The target is a cupin domain protein from Planctomycetia: MSEHNFQIRQLSDELQPPESGKQNVVLTDDDNTKVVLFAFAAGDGLKEHVAPLPAIIQIIKGEAELTVGEETVAGKPGTWIQMAAKTPHSIKASTPLVMLLTLLK

The starting design is a 78-residue minibinder: RRKLSEASKSELEEIKEMFVEFMVEMHEANIINLRKMSKAELAVWFKAVVEGKYGLDGSDVTDELIDELFDRAQKAIQ

This is the structural model for those sequences.
């Protein structure tokens, strides 16, 4: 990688939701952050889980039902969720979905 | 909080199976890389799950349990 200090991405162009299942691409994985872009078919997602790292979820395209702690959130483009380590959360795509996950190390 | 060591044998086995499945899912999603993960890092993830998902005190997790979980997770991604 010849670029040592920045990346520029148009996230809505990076990944298309499949007809079934899910896809992902790792955008960054360094000492400070891990950033993964996900694309889910409607009905797919990530089951409830926790991680030992703070995280940020951003909805880029489509709609989802999310749970974060005890909250249920109707996610849409522009939805931004910041959570502390060990916060239980889940994501289920209501429509074909593109979502960005940032883990803070 | 109840300690993990106080969980019944059946409850503990359910937690272990769920955790291994969870780690495989995180690996397949590229959230973690099990092929490069240390036992120490796996322990951090396991304690987070025990505490955050199950509400149990994970301070008494043993090296033996971590060795078992690590081996099961490695085999699951072969």
């Amino acid at each position: 990688m010849s670029e040592h200090n920045f990346q520029i991405r148009q996230l809505s162009d990076e990944l298309q939701p499949p007809e079934s299942g899910k896809q992902n691409v790792v955008l960054t994985d360094d000492d400070n952050t891990k950033v993964v872009l996900f694309a889910f078919a409607a009905g797919d997602g990530l089951k409830e889980h926790v991680a030992p790292l703070p995280a940020i979820i951003q909805i880029i395209k489509g709609e989802a039902e999310l749970t974060v702690g005890e909250e249920t959130v109707a996610g849409k483009p522009g939805t931004w969720i910041q959570m502390a380590a060990k916060t239980p959360h889940s994501i289920k795509a209501s429509t074909p979905l593109v979502m960005l996950l940032t883990l803070l190390k | 909080r109840r300690k993990l060591s106080e969980a019944s044998k059946s409850e503990l086995e359910e937690i272990k199976e769920m955790f291994v499945e969870f780690m495989v899912e995180m690996h397949e999603a590229n959230i973690i890389n099990l092929r490069k993960m240390s036992k120490a890092e796996l322990a951090v993830w396991f304690k987070a799950v025990v505490e955050g998902k199950y509400g149990l005190d994970g301070s008494d997790v043993t090296d033996e349990l971590i060795d078992e979980l690590f081996d099961r997770a490695q085999k699951a991604i072969q």

The site on the target combines strand residues (Asn24, Val26, Lys34, Val36, Phe38, Leu46, Leu101 and Leu103) with loop residues (Lys47 through Pro52, Lys86 and Pro88). All structures and binding effects here are model predictions, so experiments might show something different. Each variant is made from, and compared with, the best design so far, called the parent sequence.

## Variant 1: M26Q

Problem: Met26, in the binder's first helix, rests against target His49. What does M26Q do?

Solution: The modelled interface deteriorates, and Met26 stays. Gln26 hardly reaches His49, which suggests that a polar amide covers the histidine ring less well than a nonpolar side chain does.

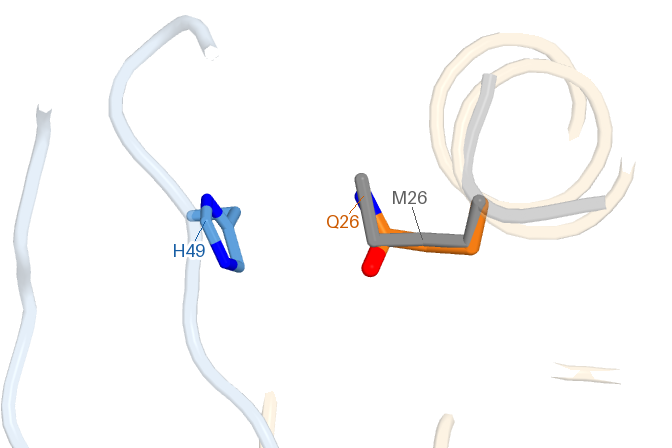
M26Q is shown beside target His49, with the old side chain in gray, the new one in orange and the target residue in blue. Throughout, dashed lines are the polar contacts of just the one model drawn; a bond that most other predictions lack is treated as absent in the text.

## Variant 2: F22Y

Problem: Binder Phe22, a helical turn away, also lies against target His49. Does adding a hydroxyl with F22Y matter?

Solution: The modelled interface is about the same, so the edit is not kept. Tyr22 still meets His49 and forms a hydrogen bond to the backbone of target Val50, while binder Ala48 loses contact with target Lys86. The gain and the loss may cancel.

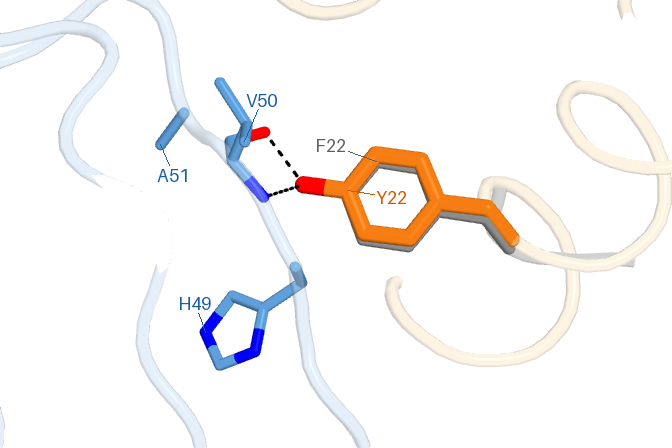
F22Y is shown with target His49, Val50 and Ala51.

## Variant 3: I31S

Problem: Ile31, in the binder's loop, nestles against target Phe38 and Leu101 and makes a backbone hydrogen bond to target Lys34. What follows from I31S?

Solution: The modelled interface deteriorates sharply, and Ile31 is retained. Ser31 cannot be placed reliably, so its contacts are unknown. A small polar side chain probably leaves this hydrophobic patch on the target's strands uncovered.

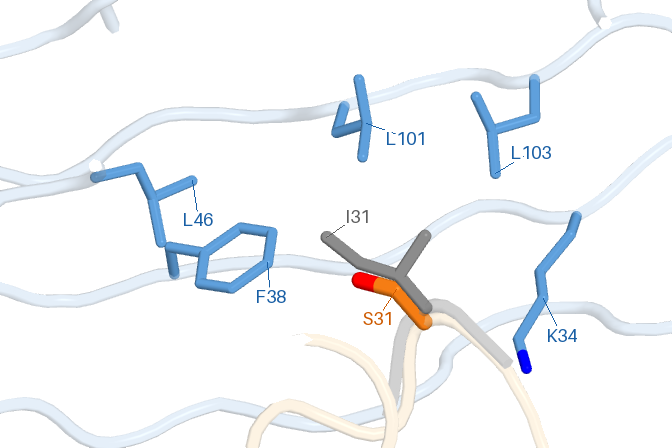
I31S is shown with target Lys34, Phe38, Leu46, Leu101 and Leu103.

## Variant 4: E28Q

Problem: Glu28, in the binder's first helix, only grazes target Asn24. What happens when E28Q removes its charge?

Solution: Little changes in the modelled interface, and the parent sequence stands. Gln28 is just as marginal to Asn24, so the charge appears to count for little here.

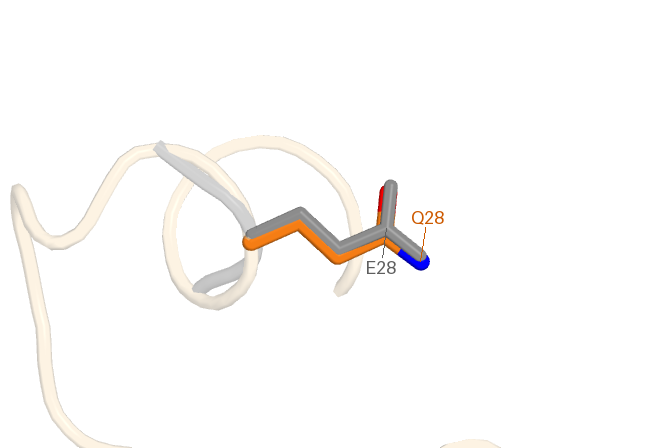
E28Q is shown with no target residue near enough to be drawn.

## Variant 5: I32Y

Problem: Binder loop residue Ile32 makes only faint contact with target Lys34. How does I32Y fare?

Solution: This edit is dropped because the modelled interface deteriorates. Tyr32 has the same faint contact with Lys34, so the contacts do not explain the decline.

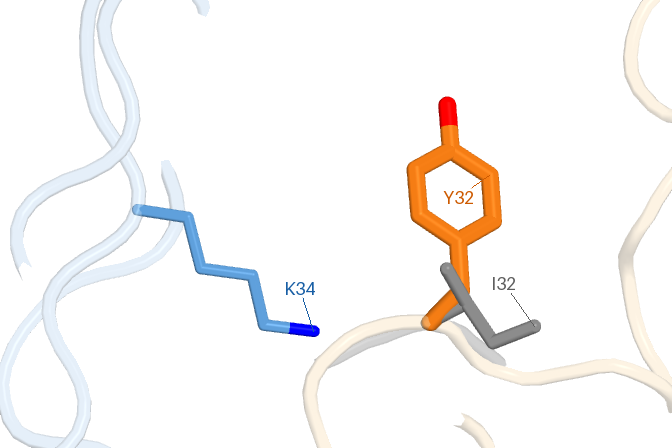
I32Y is shown near target Lys34.

## Variant 6: W45M

Problem: Trp45, in the binder's second helix, lies across target Ala51 and Pro52. What is the effect of W45M?

Solution: A large deterioration of the modelled interface follows, and Trp45 stays. Met45 touches Pro52 but not Ala51, and a new backbone hydrogen bond from binder Ala29 to target Asn24 does not make up the difference. The broad, rigid indole ring likely covers this target loop in a way that a thin, flexible chain cannot.

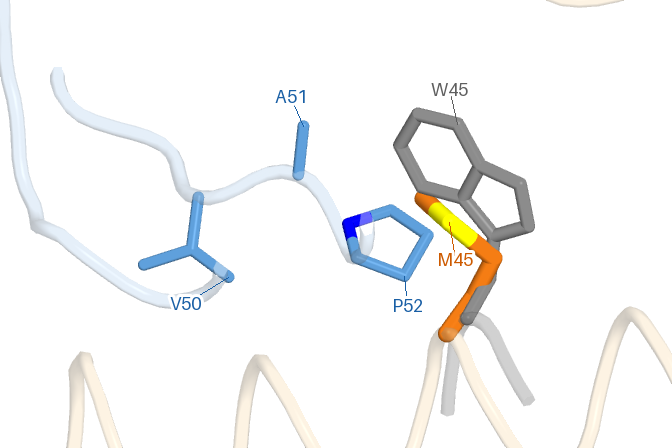
W45M is shown with target Val50, Ala51 and Pro52.

## Variant 7: E25M

Problem: Glu25, in the binder's first helix, forms a salt bridge with target Lys47. What comes of making it nonpolar with E25M?

Solution: The modelled interface improves, and E25M enters the parent sequence. Met25 lies against target Leu46, Lys47 and His49, although binder Ala48 loses its contact with target Lys86. An exposed salt bridge competes with water, so burying nonpolar surface, perhaps including the lysine's hydrocarbon stem, is plausibly worth more.

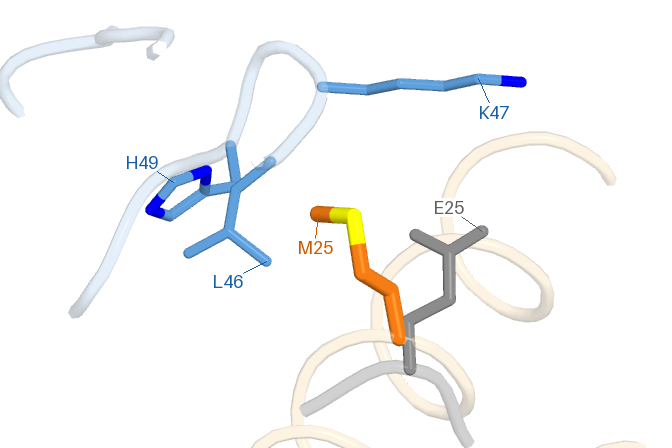
E25M is shown with target Leu46, Lys47 and His49.

## Variant 8: M26L

Problem: With Met25 now beside it, binder Met26 still sits against target His49. How does M26L compare?

Solution: Leucine improves the modelled interface and is carried forward. Leu26 keeps the His49 contact, and binder Phe22 gains one with target Glu48. Leucine is nonpolar, unlike glutamine, and less flexible than methionine, so it may offer the histidine a steadier surface.

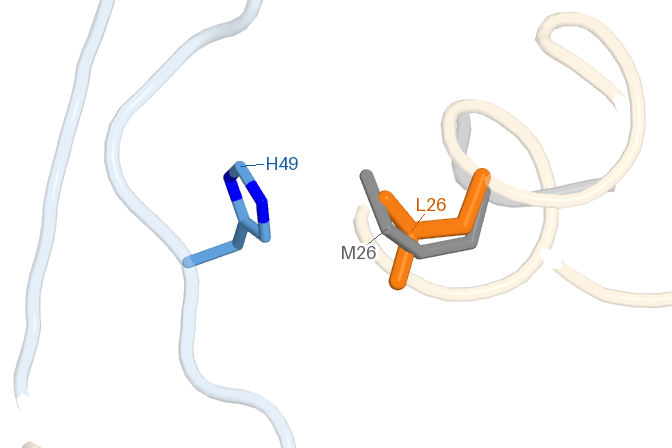
M26L is shown beside target His49.

## Variant 9: I31Y

Problem: Binder Ile31 contacts target Phe38 and Leu101, with a backbone hydrogen bond to target Lys34. What does the larger side chain of I31Y bring?

Solution: The modelled interface deteriorates greatly, so Ile31 remains. Tyr31 keeps those contacts and also reaches target His49 and Leu103. Binder Ala29, meanwhile, loses target Phe38 and gains a backbone hydrogen bond to target Asn24. Together with I31S, this suggests a patch suited to a medium-sized nonpolar group, where tyrosine may crowd its neighbours or bury its hydroxyl unfavorably.

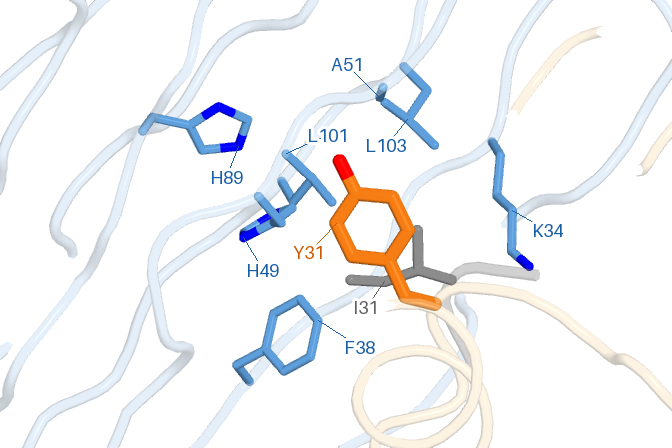
I31Y is shown among target residues including Lys34, Phe38, His49, Leu101 and Leu103.

## Variant 10: I32F

Problem: Binder Ile32 still only brushes target Lys34. What results from I32F?

Solution: The modelled interface holds roughly level, and the edit is not adopted. Phe32 likewise skims Lys34, and binder Ile31 loses contact with target Leu101. Tyrosine's earlier cost may therefore come from its hydroxyl rather than its ring, although the two variants have different parent sequences.

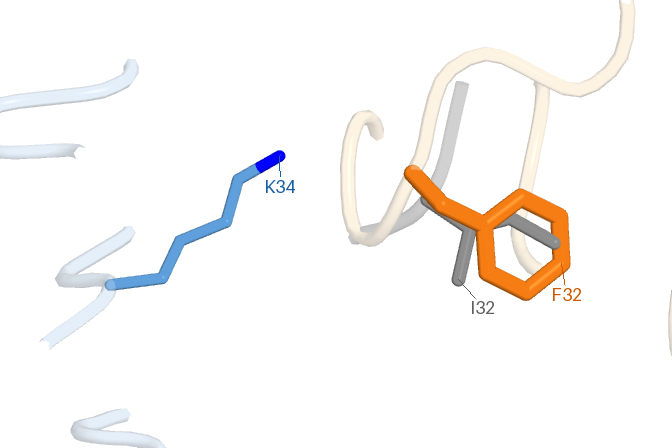
I32F is shown near target Lys34.

## Variant 11: V44W

Problem: Val44, in the binder's second helix, touches target Pro52. Does V44W make a difference?

Solution: There is no appreciable change in the modelled interface, and Val44 stays. Trp44 contacts both Pro52 and target Leu53. The position seems to have room for extra bulk without profiting from it.

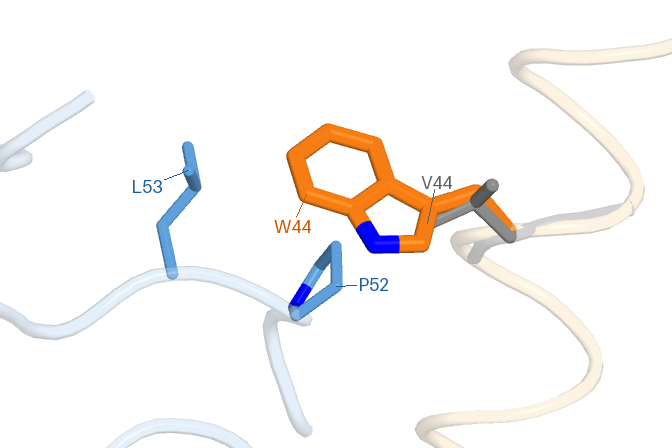
V44W is shown with target Pro52 and Leu53.

## Variant 12: F22P

Problem: Phe22, in the binder's first helix, now leans on target Glu48 and His49. What happens with F22P?

Solution: The modelled interface improves, and F22P joins the parent sequence. Pro22 scarcely meets either residue, but binder Val49 gains a contact with target Val50. Proline usually strains a helix, and its own contacts do not explain the gain. Removing the aromatic ring, which F22Y preserves, may let the second helix settle closer to the target.

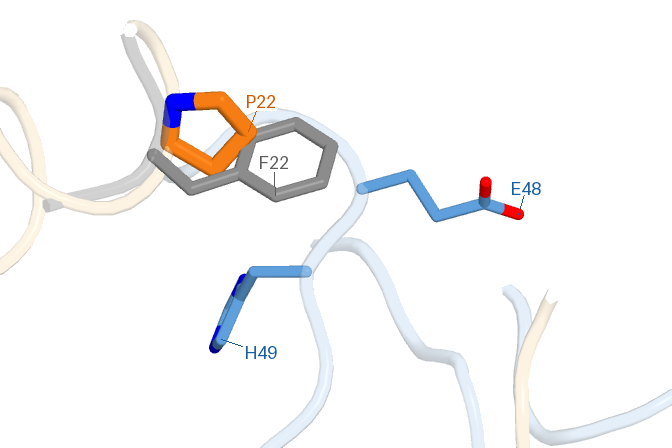
F22P is shown with target Glu48 and His49.

## Variant 13: A48V

Problem: Ala48, in the binder's second helix, sits against target Pro52. How does the design respond to A48V?

Solution: Its modelled interface deteriorates severely, and the edit is discarded. Val48 touches target Ala51 and Lys86 as well as Pro52. These added contacts may reflect crowding in a tight space, and branched valine also suits a helix less well than alanine.

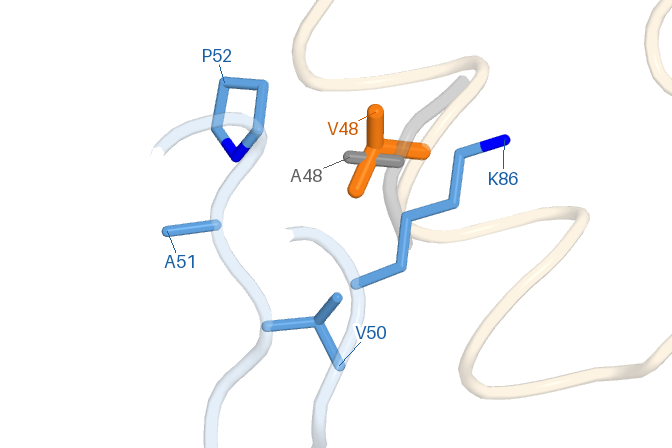
A48V is shown with target Val50, Ala51, Pro52 and Lys86.

## Variant 14: A48P

Problem: Binder Ala48 again starts out against target Pro52. What does A48P do?

Solution: The result is a steep deterioration of the modelled interface, so Ala48 stays. Pro48 contacts target Pro52 and Lys86, while binder Val49 loses target Val50. Proline is bulkier than alanine and cannot donate a backbone hydrogen bond, so it probably distorts this closely fitted stretch of helix.

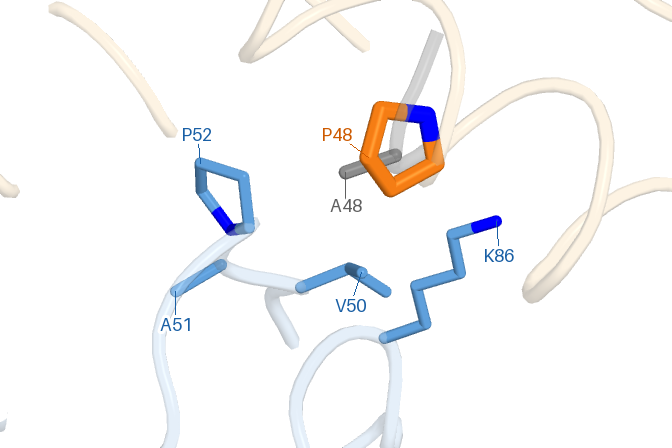
A48P is shown with target Val50, Ala51, Pro52 and Lys86.

## Variant 15: A48S

Problem: The methyl group of binder Ala48 lies by target Pro52. What is the effect of adding a hydroxyl with A48S?

Solution: The modelled interface deteriorates, though less than with valine or proline, and alanine is kept. Ser48 still touches Pro52. Serine is probably small enough to fit, but too polar to be a good partner for the proline ring.

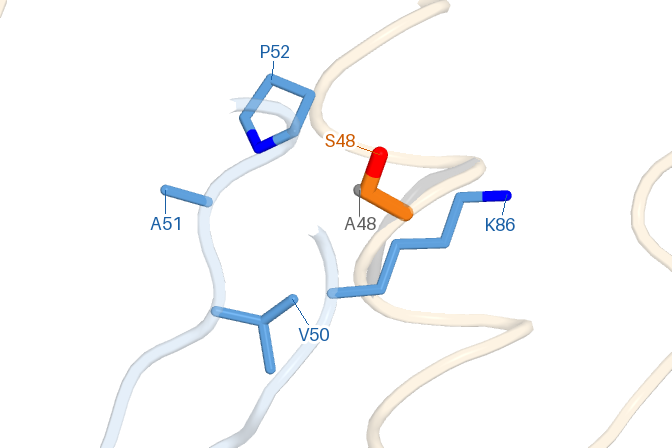
A48S is shown with target Val50, Ala51, Pro52 and Lys86.

## Variant 16: M25W

Problem: Binder Met25 spans target Leu46, Lys47 and His49. How does M25W fare?

Solution: With tryptophan the modelled interface deteriorates, so Met25 remains. Trp25 retains only the Lys47 contact. Hydrophobicity alone seems insufficient, since flexible methionine can probably follow a surface that a rigid ring cannot.

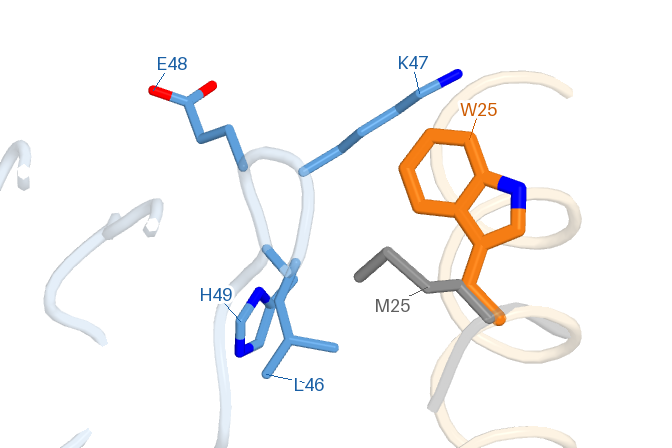
M25W is shown with target Leu46, Lys47, Glu48 and His49.

## The final design

The best design overall carries F22P, E25M and M26L: RRKLSEASKSELEEIKEMFVEPMVMLHEANIINLRKMSKAELAVWFKAVVEGKYGLDGSDVTDELIDELFDRAQKAIQ

Its modelled interface is greatly improved over that of the starting design and is predicted with confidence.

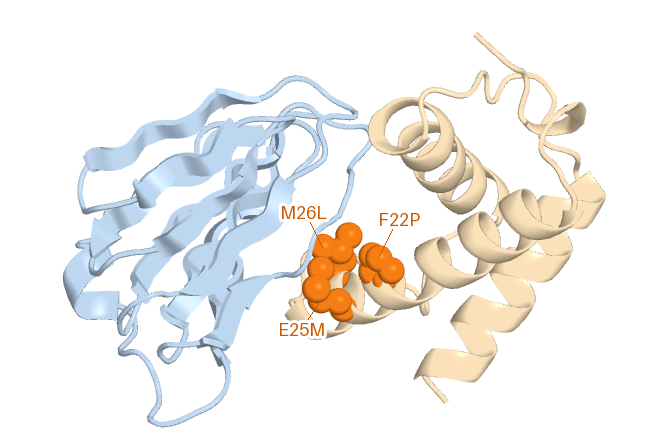
The final complex is shown with the target in pale blue, the binder in pale orange and the side chains that differ from the start as orange spheres.

## What this target wants

The predictions favor nonpolar side chains of well-matched size. In the binder's first helix, they favor flexible Met25 across target Leu46, Lys47 and His49, and Leu26 against His49. Position 22 does better with proline than with an aromatic ring, for uncertain reasons.

On the target's strands, they favor medium-sized binder Ile31 against Phe38 and Leu101, alongside hydrogen bonds from binder residues 29 to 31 to target Asn24 and Lys34. Around target Pro52, they favor the binder's broad Trp45 and small Ala48. Binder Glu21, Glu51 and Lys53 add modelled salt bridges to target Lys47, Lys86 and Glu48, respectively, though no variant tests them.

The predictions argue against glutamate or tryptophan at binder position 25, glutamine at 26, serine or tyrosine at 31, tyrosine at 32, methionine at 45, and larger or more polar residues at 48. Positions 28 and 44 tolerate the edits tried. Extra contacts alone are a poor guide to predicted binding, because at positions 31 and 48 they accompany some of the largest losses.